# Binder design notes: the helical face of an ASCH domain

This site poses a mixed chemical problem. Its centre is greasy and shallow, built largely from small side chains, while serines, acids and an arginine around it need polar partners or at least no clash. A binder has to fill the first without neglecting the second.

The target is an ASCH domain-containing protein: MRAIKALFIRHGVERTPEGRSLLLLRDWLSPTQQVQFAKKGYFEVVGGETGKQYRIFAGTVTNVCEIDEKGRPKVGLCFRTLGELPIGDVMLAQKIALESCESSALAVAREFIPNGFAFRRSRLLG

The starting design is a 63-residue minibinder: MNEETKKKIKEKFEELMKNVDDLLSLGSSGEDEEEKRKKAQIAFQKMAELIHEFSQKELEEEN

Folding the sequences together gives this model.
């Protein structure tokens, strides 16, 4: 079973706020990003202004990091939102912001030192 | 979601971020930096809330 399918089953597919948010996110992902997300629980985006690569894990708050040319995490990016928004909605907002208005996204984000503990707490697994 | 709806969402996101981009290009004074940061946060929050409205639309109609 693929990670993205297990994720939808876990959230009561299409009938819960989380499930609906993940369906919308999936609809916006490229085929490559969908495969990444299904298999690894994250997908990667390219910053529209600098060309830097970012990894967005399933989750919110501390789920984004910039990666280097060899795919190694360099710096974590924390995006705060008010209220309890479903993870798919936040992840899609992060994707669009980094791809379309990277400098504004970086102005919003708080930098942190990436570690496996922070990235694994919010990740959904299949 | 069809491509026409995606295009409308993208246009709205670009509109929200245009205000931040305009502010970023105007100046770099200390007060302008704080204002830029606040506007960026507001724009990001509005983007996330707009996405939420679209992702939950069918859920509301089921009430």

Everything here is computational: poses and outcomes come from a model's scoring of the interface, and nothing has been measured.

Two binder helices cover the site. Helix 1 runs from the target's D27 and W28 past I96 and A97 to C101 and S104. Helix 2 runs from R110 past F79 and V108 to D89 and R20. Each design below is compared with the working design, the best so far.

## Helix 1 along A97, C101 and S104

The first design carries M17F and L59T. M17, on helix 1, packs against the target's C101 and S104; L59, in the C-terminal loop, lies on R20. As a result of M17F and L59T, predicted affinity toward the target is gained, and both edits are carried forward. F17 keeps the old contacts and adds A97 and V108, while T59 hardly reaches R20. The likely benefit is the broad aromatic ring covering more of this greasy surface, though the two edits are not separated.

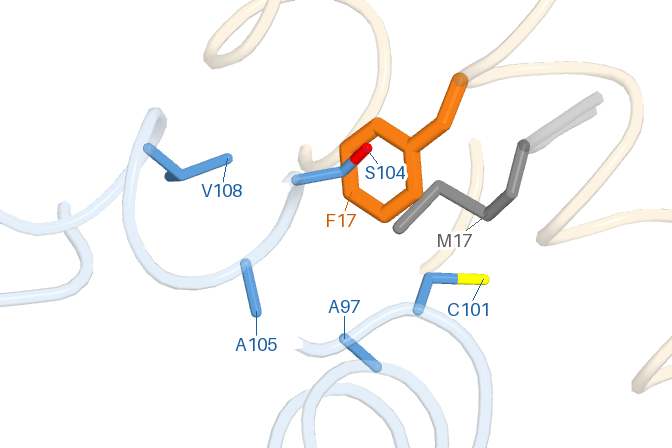
Close-up of M17F near the target's A97, C101, S104, A105 and V108, with the old side chain gray, the new one orange and the target blue. In every panel, a dashed line is a polar contact in that particular model; the text goes by what most predictions agree on, which may be fewer bonds.

The next design combines D22E and L24Q on helix 1 with E34K and K36I on helix 2. D22, L24 and K36 have no steady contact, and E34 only comes near R110. With these four edits, predicted binding improves, and they join the working design. Q24 now sits loosely by S103, S104 and A107, I36 lies near A107, and E22 and K34 touch nothing steadily. A polar glutamine plausibly suits the serines, but contacts this thin cannot say which edit matters.

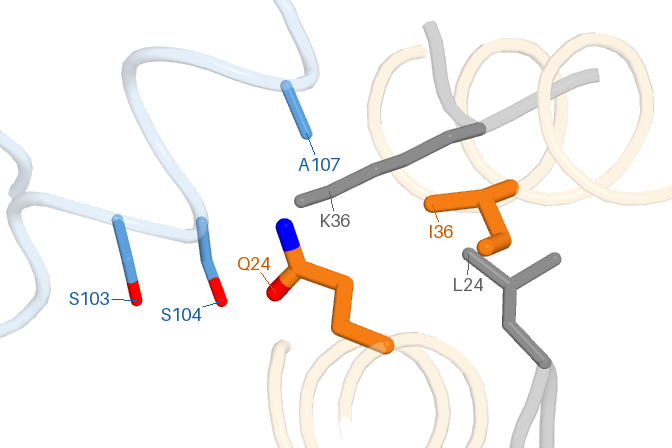
Close-up of L24Q and K36I near the target's S103, S104 and A107, with the old binder laid onto the new pose.

Four edits follow: F13V, F17Y and D21L on helix 1, and H52Y on helix 2. F13 packs on A93, I96 and A97; F17 covers A97, C101, S104 and V108; D21 hydrogen-bonds to S104; H52 packs on L85, P86 and D89 and hydrogen-bonds to D89. If F13V, F17Y, D21L and H52Y are introduced into the binder, binding to the target is predicted to weaken, so the working design stays. V13 only grazes I96, Y17 loses A97 and V108, L21 loses its hydrogen bond, and Y52 loses D89. New hydrogen bonds from Q24 to S103 and S104 apparently do not compensate for the lost contacts.

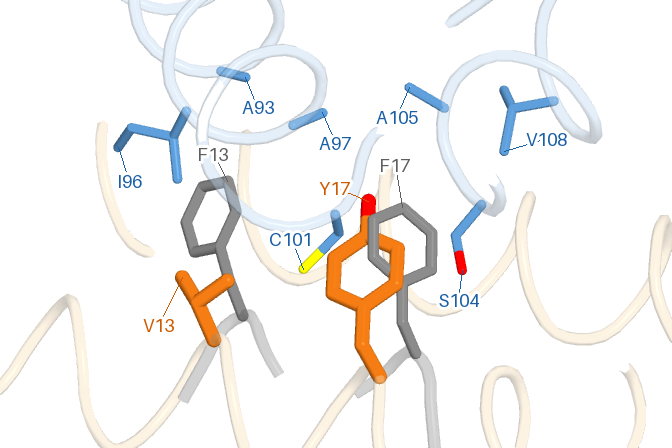
Close-up of F17Y and F13V near the target's A93, I96, A97, C101, S104, A105 and V108.

Another design pairs F17V with R37A. F17 has the four contacts just described, and R37, on helix 2, sits near the like-charged R110. With F17V and R37A in place, the target is predicted to be engaged far worse than by the working design, which is kept. V17 holds C101 and S104 without A97 or V108, and A37 lies near A107. Removing a like charge might be expected to help, so the smaller side chain at 17 is the likelier cost.

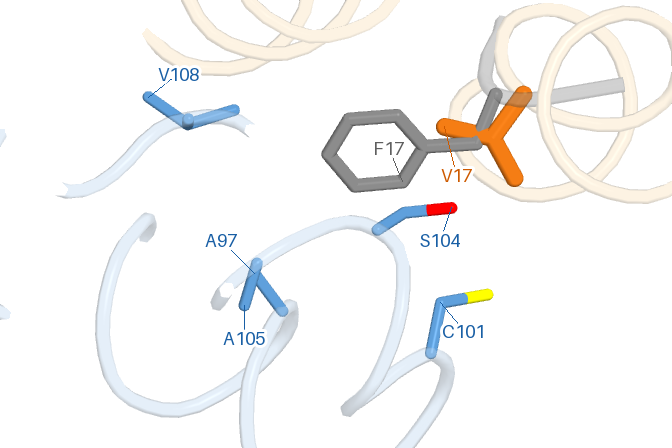
Close-up of F17V near the target's A97, C101, S104, A105 and V108.

F17I comes next, together with F54H; F54, on helix 2, only skims L24. As a result of F17I and F54H, predicted affinity toward the target is lost by a wide margin, and neither edit is kept. I17 again reaches C101 and S104 but not A97 or V108, and H54 still only skims L24. K6 also loses its salt bridge with D27. Isoleucine probably lacks the flat breadth of phenylalanine.

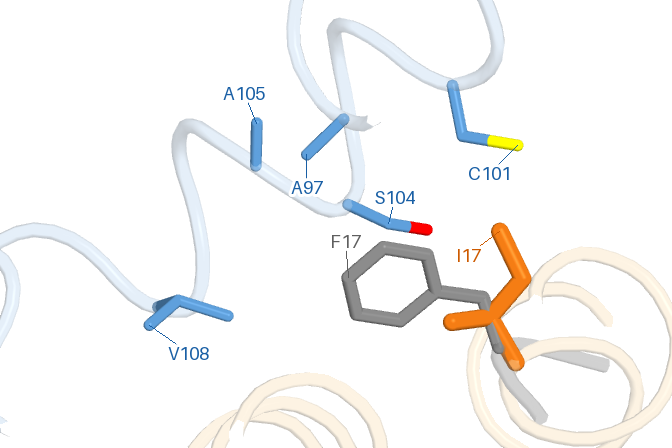
Close-up of F17I near the target's A97, C101, S104, A105 and V108.

## Helix 2 around D89

This design has D21S on helix 1 and A48V on helix 2. D21 hydrogen-bonds to S104, while A48 comes only loosely near L85, D89 and A93. With D21S and A48V, predicted binding improves, and both enter the working design. The binder's S21 keeps the hydrogen bond to S104, and V48 now packs on L85, D89 and V90. The likely reason is the added greasy bulk at 48, although the edits are tested only as a pair.

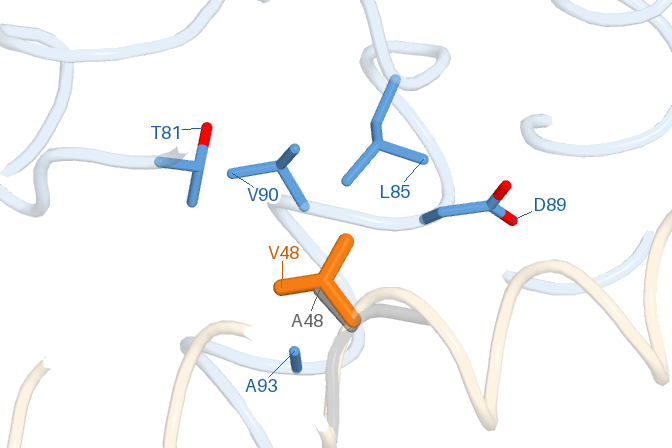
Close-up of A48V near the target's T81, L85, D89, V90 and A93.

K6S and S55V touch opposite ends of the site. On helix 1, the K6 side chain hydrogen-bonds to the backbone of D27, forms a salt bridge with D27 and packs on W28. On helix 2, S55 packs on the target's S21 and L24 and hydrogen-bonds to D89. If K6S and S55V are introduced into the binder, binding to the target is predicted to weaken greatly, and the working design is unchanged. S6 keeps only W28, and V55 packs on R20 and L24. Both edits strip a polar partner from an acid, the probable cost.

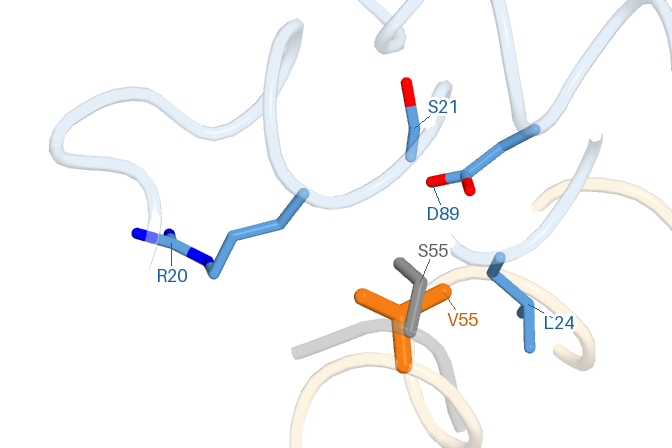
Close-up of S55V near the target's R20, S21, L24 and D89.

## The F79, T81 and V108 patch and its neighbours

A40L and F44Q are both on helix 2. A40 packs on A107 and V108; F44 packs on F79, T81, A93, Q94 and V108. With A40L and F44Q in place, the target is predicted to be engaged far worse than by the working design, which stands. The model no longer settles on a reliable placement, so new contacts cannot be read. A polar side chain amid greasy neighbours is one plausible cause, a larger one at 40 another.

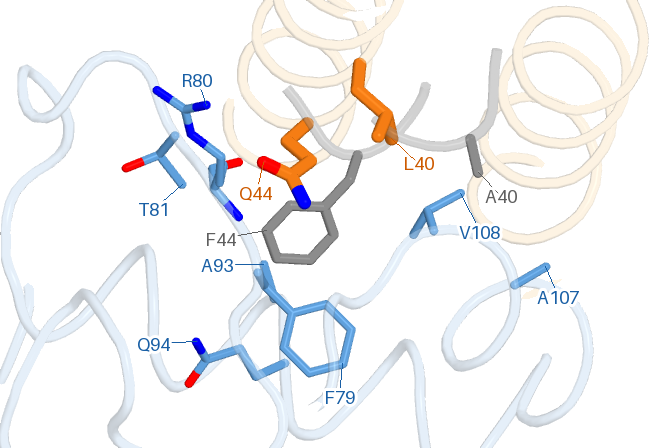
Close-up of F44Q and A40L near the target's F79, R80, T81, A93, Q94, A107 and V108.

The next pair is Q24Y on helix 1 and Q45T on helix 2. The Q24 side chain hydrogen-bonds to the backbone of S103 and to S104; Q45 packs on T81 and L82 and hydrogen-bonds to the backbone of L82. As a result of Q24Y and Q45T, predicted affinity toward the target is lost, and the edits are dropped. Y24 packs on A107 without either hydrogen bond, while T45 keeps its bond to L82 but not its packing. Lost polar contact at 24 and lost size at 45 may both contribute.

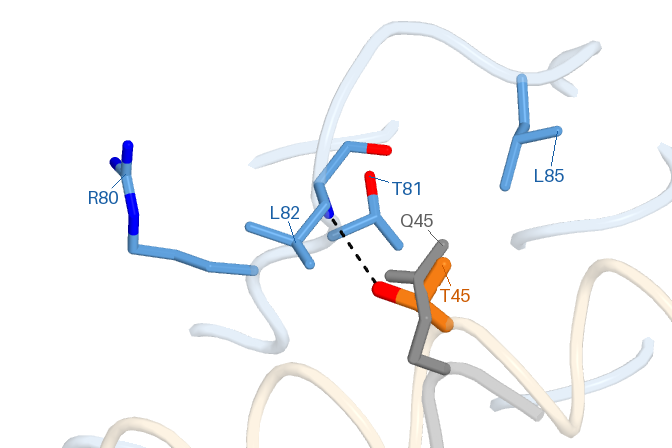
Close-up of Q45T near the target's R80, T81, L82 and L85.

F17I returns with S21T and Q24G on helix 1 and I51T on helix 2. F17, S21 and Q24 have the contacts already given, and I51 packs on D89 and L92. With these four edits, predicted binding weakens severely, and the working design remains. I17 loses A97, and G24 touches nothing steadily. T21 keeps its hydrogen bond to S104, and T51 retains its packing while gaining A93 and a bond to the backbone of D89. The losses at 17 and 24 therefore look the likelier explanation.

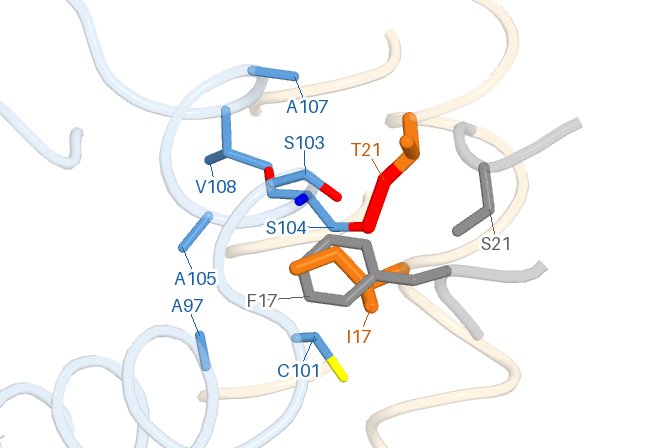
Close-up of F17I and S21T near the target's A97, C101, S103, S104, A105, A107 and V108.

F13M and F44I replace two phenylalanines at once: F13, over A93, I96 and A97, and F44, over F79, T81, A93, Q94 and V108. If F13M and F44I are introduced into the binder, binding to the target is predicted to weaken greatly, so neither is kept. The modelled placement is too uncertain to read contacts. Both replacements are greasy, which suggests that aromatic shape matters as well as polarity.

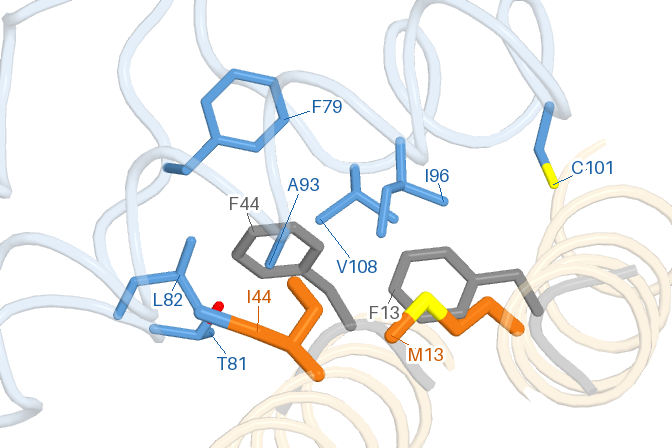
Close-up of F44I and F13M near the target's F79, T81, L82, A93, I96, C101 and V108.

F13L and Q24L on helix 1 are then combined with F44S and H52Y on helix 2. All four old residues make the contacts described above. With F13L, Q24L, F44S and H52Y in place, the target is predicted to be engaged far worse than by the working design, which is retained. Again no dependable placement emerges. Losing two aromatic rings and polar partners for S104 and D89 is a reasonable explanation, with no way to divide the blame.

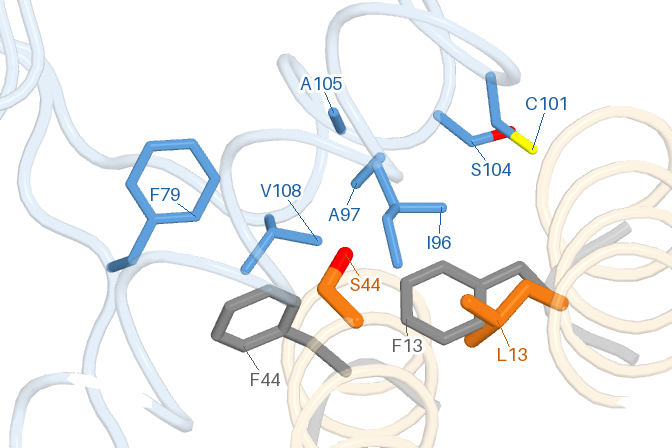
Close-up of F44S and F13L, with the variant laid onto the earlier design's pose, near the target's F79, I96, A97, C101, S104, A105 and V108.

## The W28 edge and the C-terminal tail

K10F is on helix 1 and E61Y in the C-terminal loop. K10 packs on W28; E61 has no steady contact. As a result of K10F and E61Y, predicted affinity toward the target is lost by a wide margin, and the edits are not carried forward. F10 leaves W28 for I96 and S100, and Y61 finds no partner. Nearby, E14 loses C101 and F17 loses V108, so the new ring may disturb its neighbours.

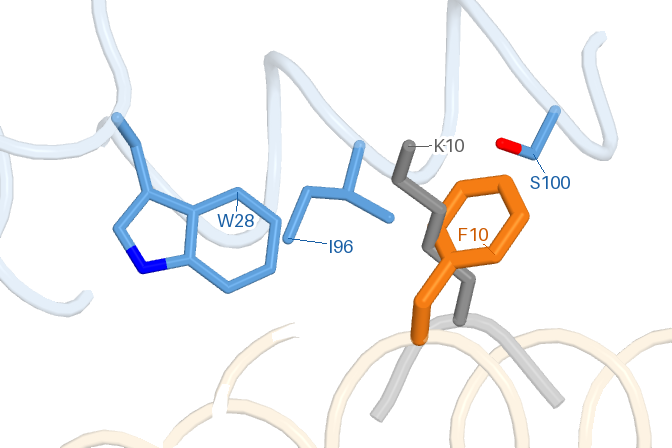
Close-up of K10F near the target's W28, I96 and S100.

K57G and E62L both lie in the C-terminal loop, where neither K57 nor E62 has a steady contact. With K57G and E62L, predicted binding improves, and both join the working design. G57 and L62 touch nothing steadily either, and T59 loses its packing on R20. The contacts do not explain this gain.

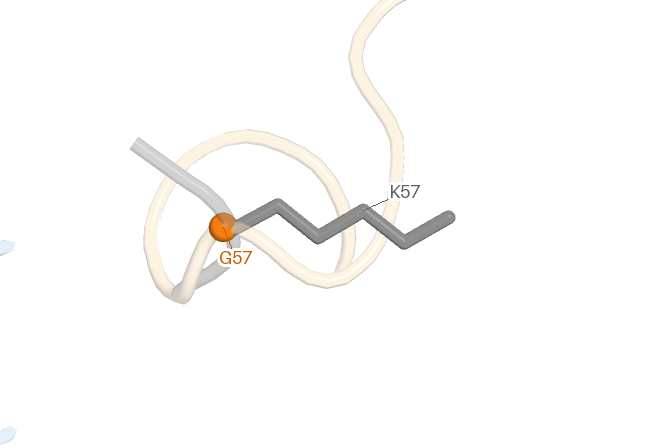
Close-up of K57G, with no target residue close enough to be drawn.

## Position 48 again

V48L and E53M are both on helix 2. V48 packs on L85, D89 and V90, while E53 has no steady contact. If V48L and E53M are introduced into the binder, binding to the target is predicted to weaken, and the working design stays. L48 keeps its contacts and adds T81, while M53 touches nothing steadily. Yet F17 loses A97 and Q45 loses T81, so the extra bulk may cost fit elsewhere.

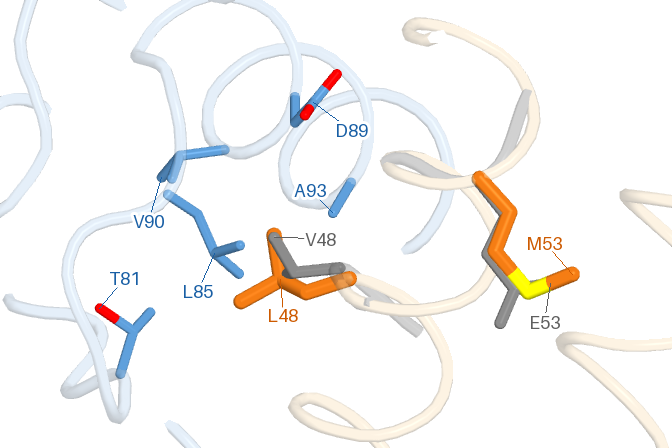
Close-up of V48L and E53M near the target's T81, L85, D89, V90 and A93.

V48L also appears with I9A on helix 1, where I9 packs on W28. With I9A and V48L in place, the target is predicted to be engaged worse than by the working design, which again stands. A9 still meets W28, and L48 adds T81 and A93. F13, however, loses A93 and A97, and F17 loses A97. As before, local gains at 48 accompany losses on helix 1, perhaps because leucine is too large here.

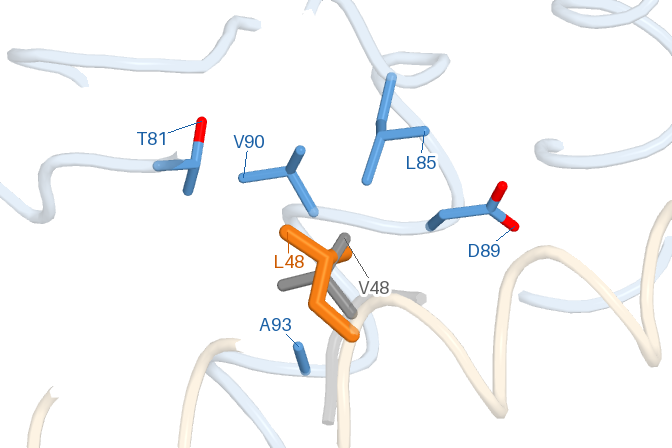
Close-up of V48L near the target's T81, L85, D89, V90 and A93.

## The complete design

The overall best is the design that adds K57G and E62L to the earlier accepted edits. Its predicted binding is far better than the starting design's: MNEETKKKIKEKFEELFKNVSELQSLGSSGEDEKEIRKKAQIAFQKMVELIHEFSQGETEELN

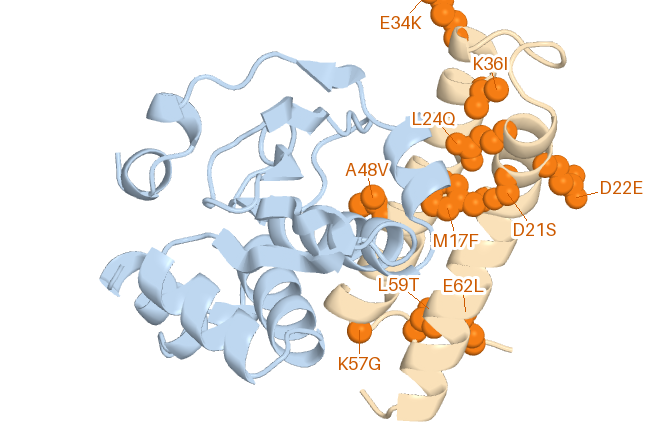
The whole final complex, with the target pale blue, the binder pale orange and the side chains that differ from the start shown as orange spheres.

## What this target wants from a binder

The predictions favor phenylalanine at 13, 17 and 44, spread over the greasy surface from F79 and A93 to C101 and V108. Every replacement tried at these positions in the working design comes with a loss, including greasy ones, although always alongside other edits. Position 48 favors valine: alanine reaches too little, and leucine accompanies a loss in both designs that carry it.

Around that core, polar partners matter. K6 suits the acid D27, Q24 suits S103 and S104, and H52 and S55 suit D89. Replacing them accompanies predicted losses, but no edit isolates any one of them. At 21, serine serves as a small hydrogen-bonding partner for S104. Near W28, K10 looks safer than a large aromatic.

The designs to avoid are those that shrink the phenylalanines, put polar groups in their place or strip partners from D27 and D89. The tail can also matter without visible contacts, so its edits are best judged by testing rather than by contact alone.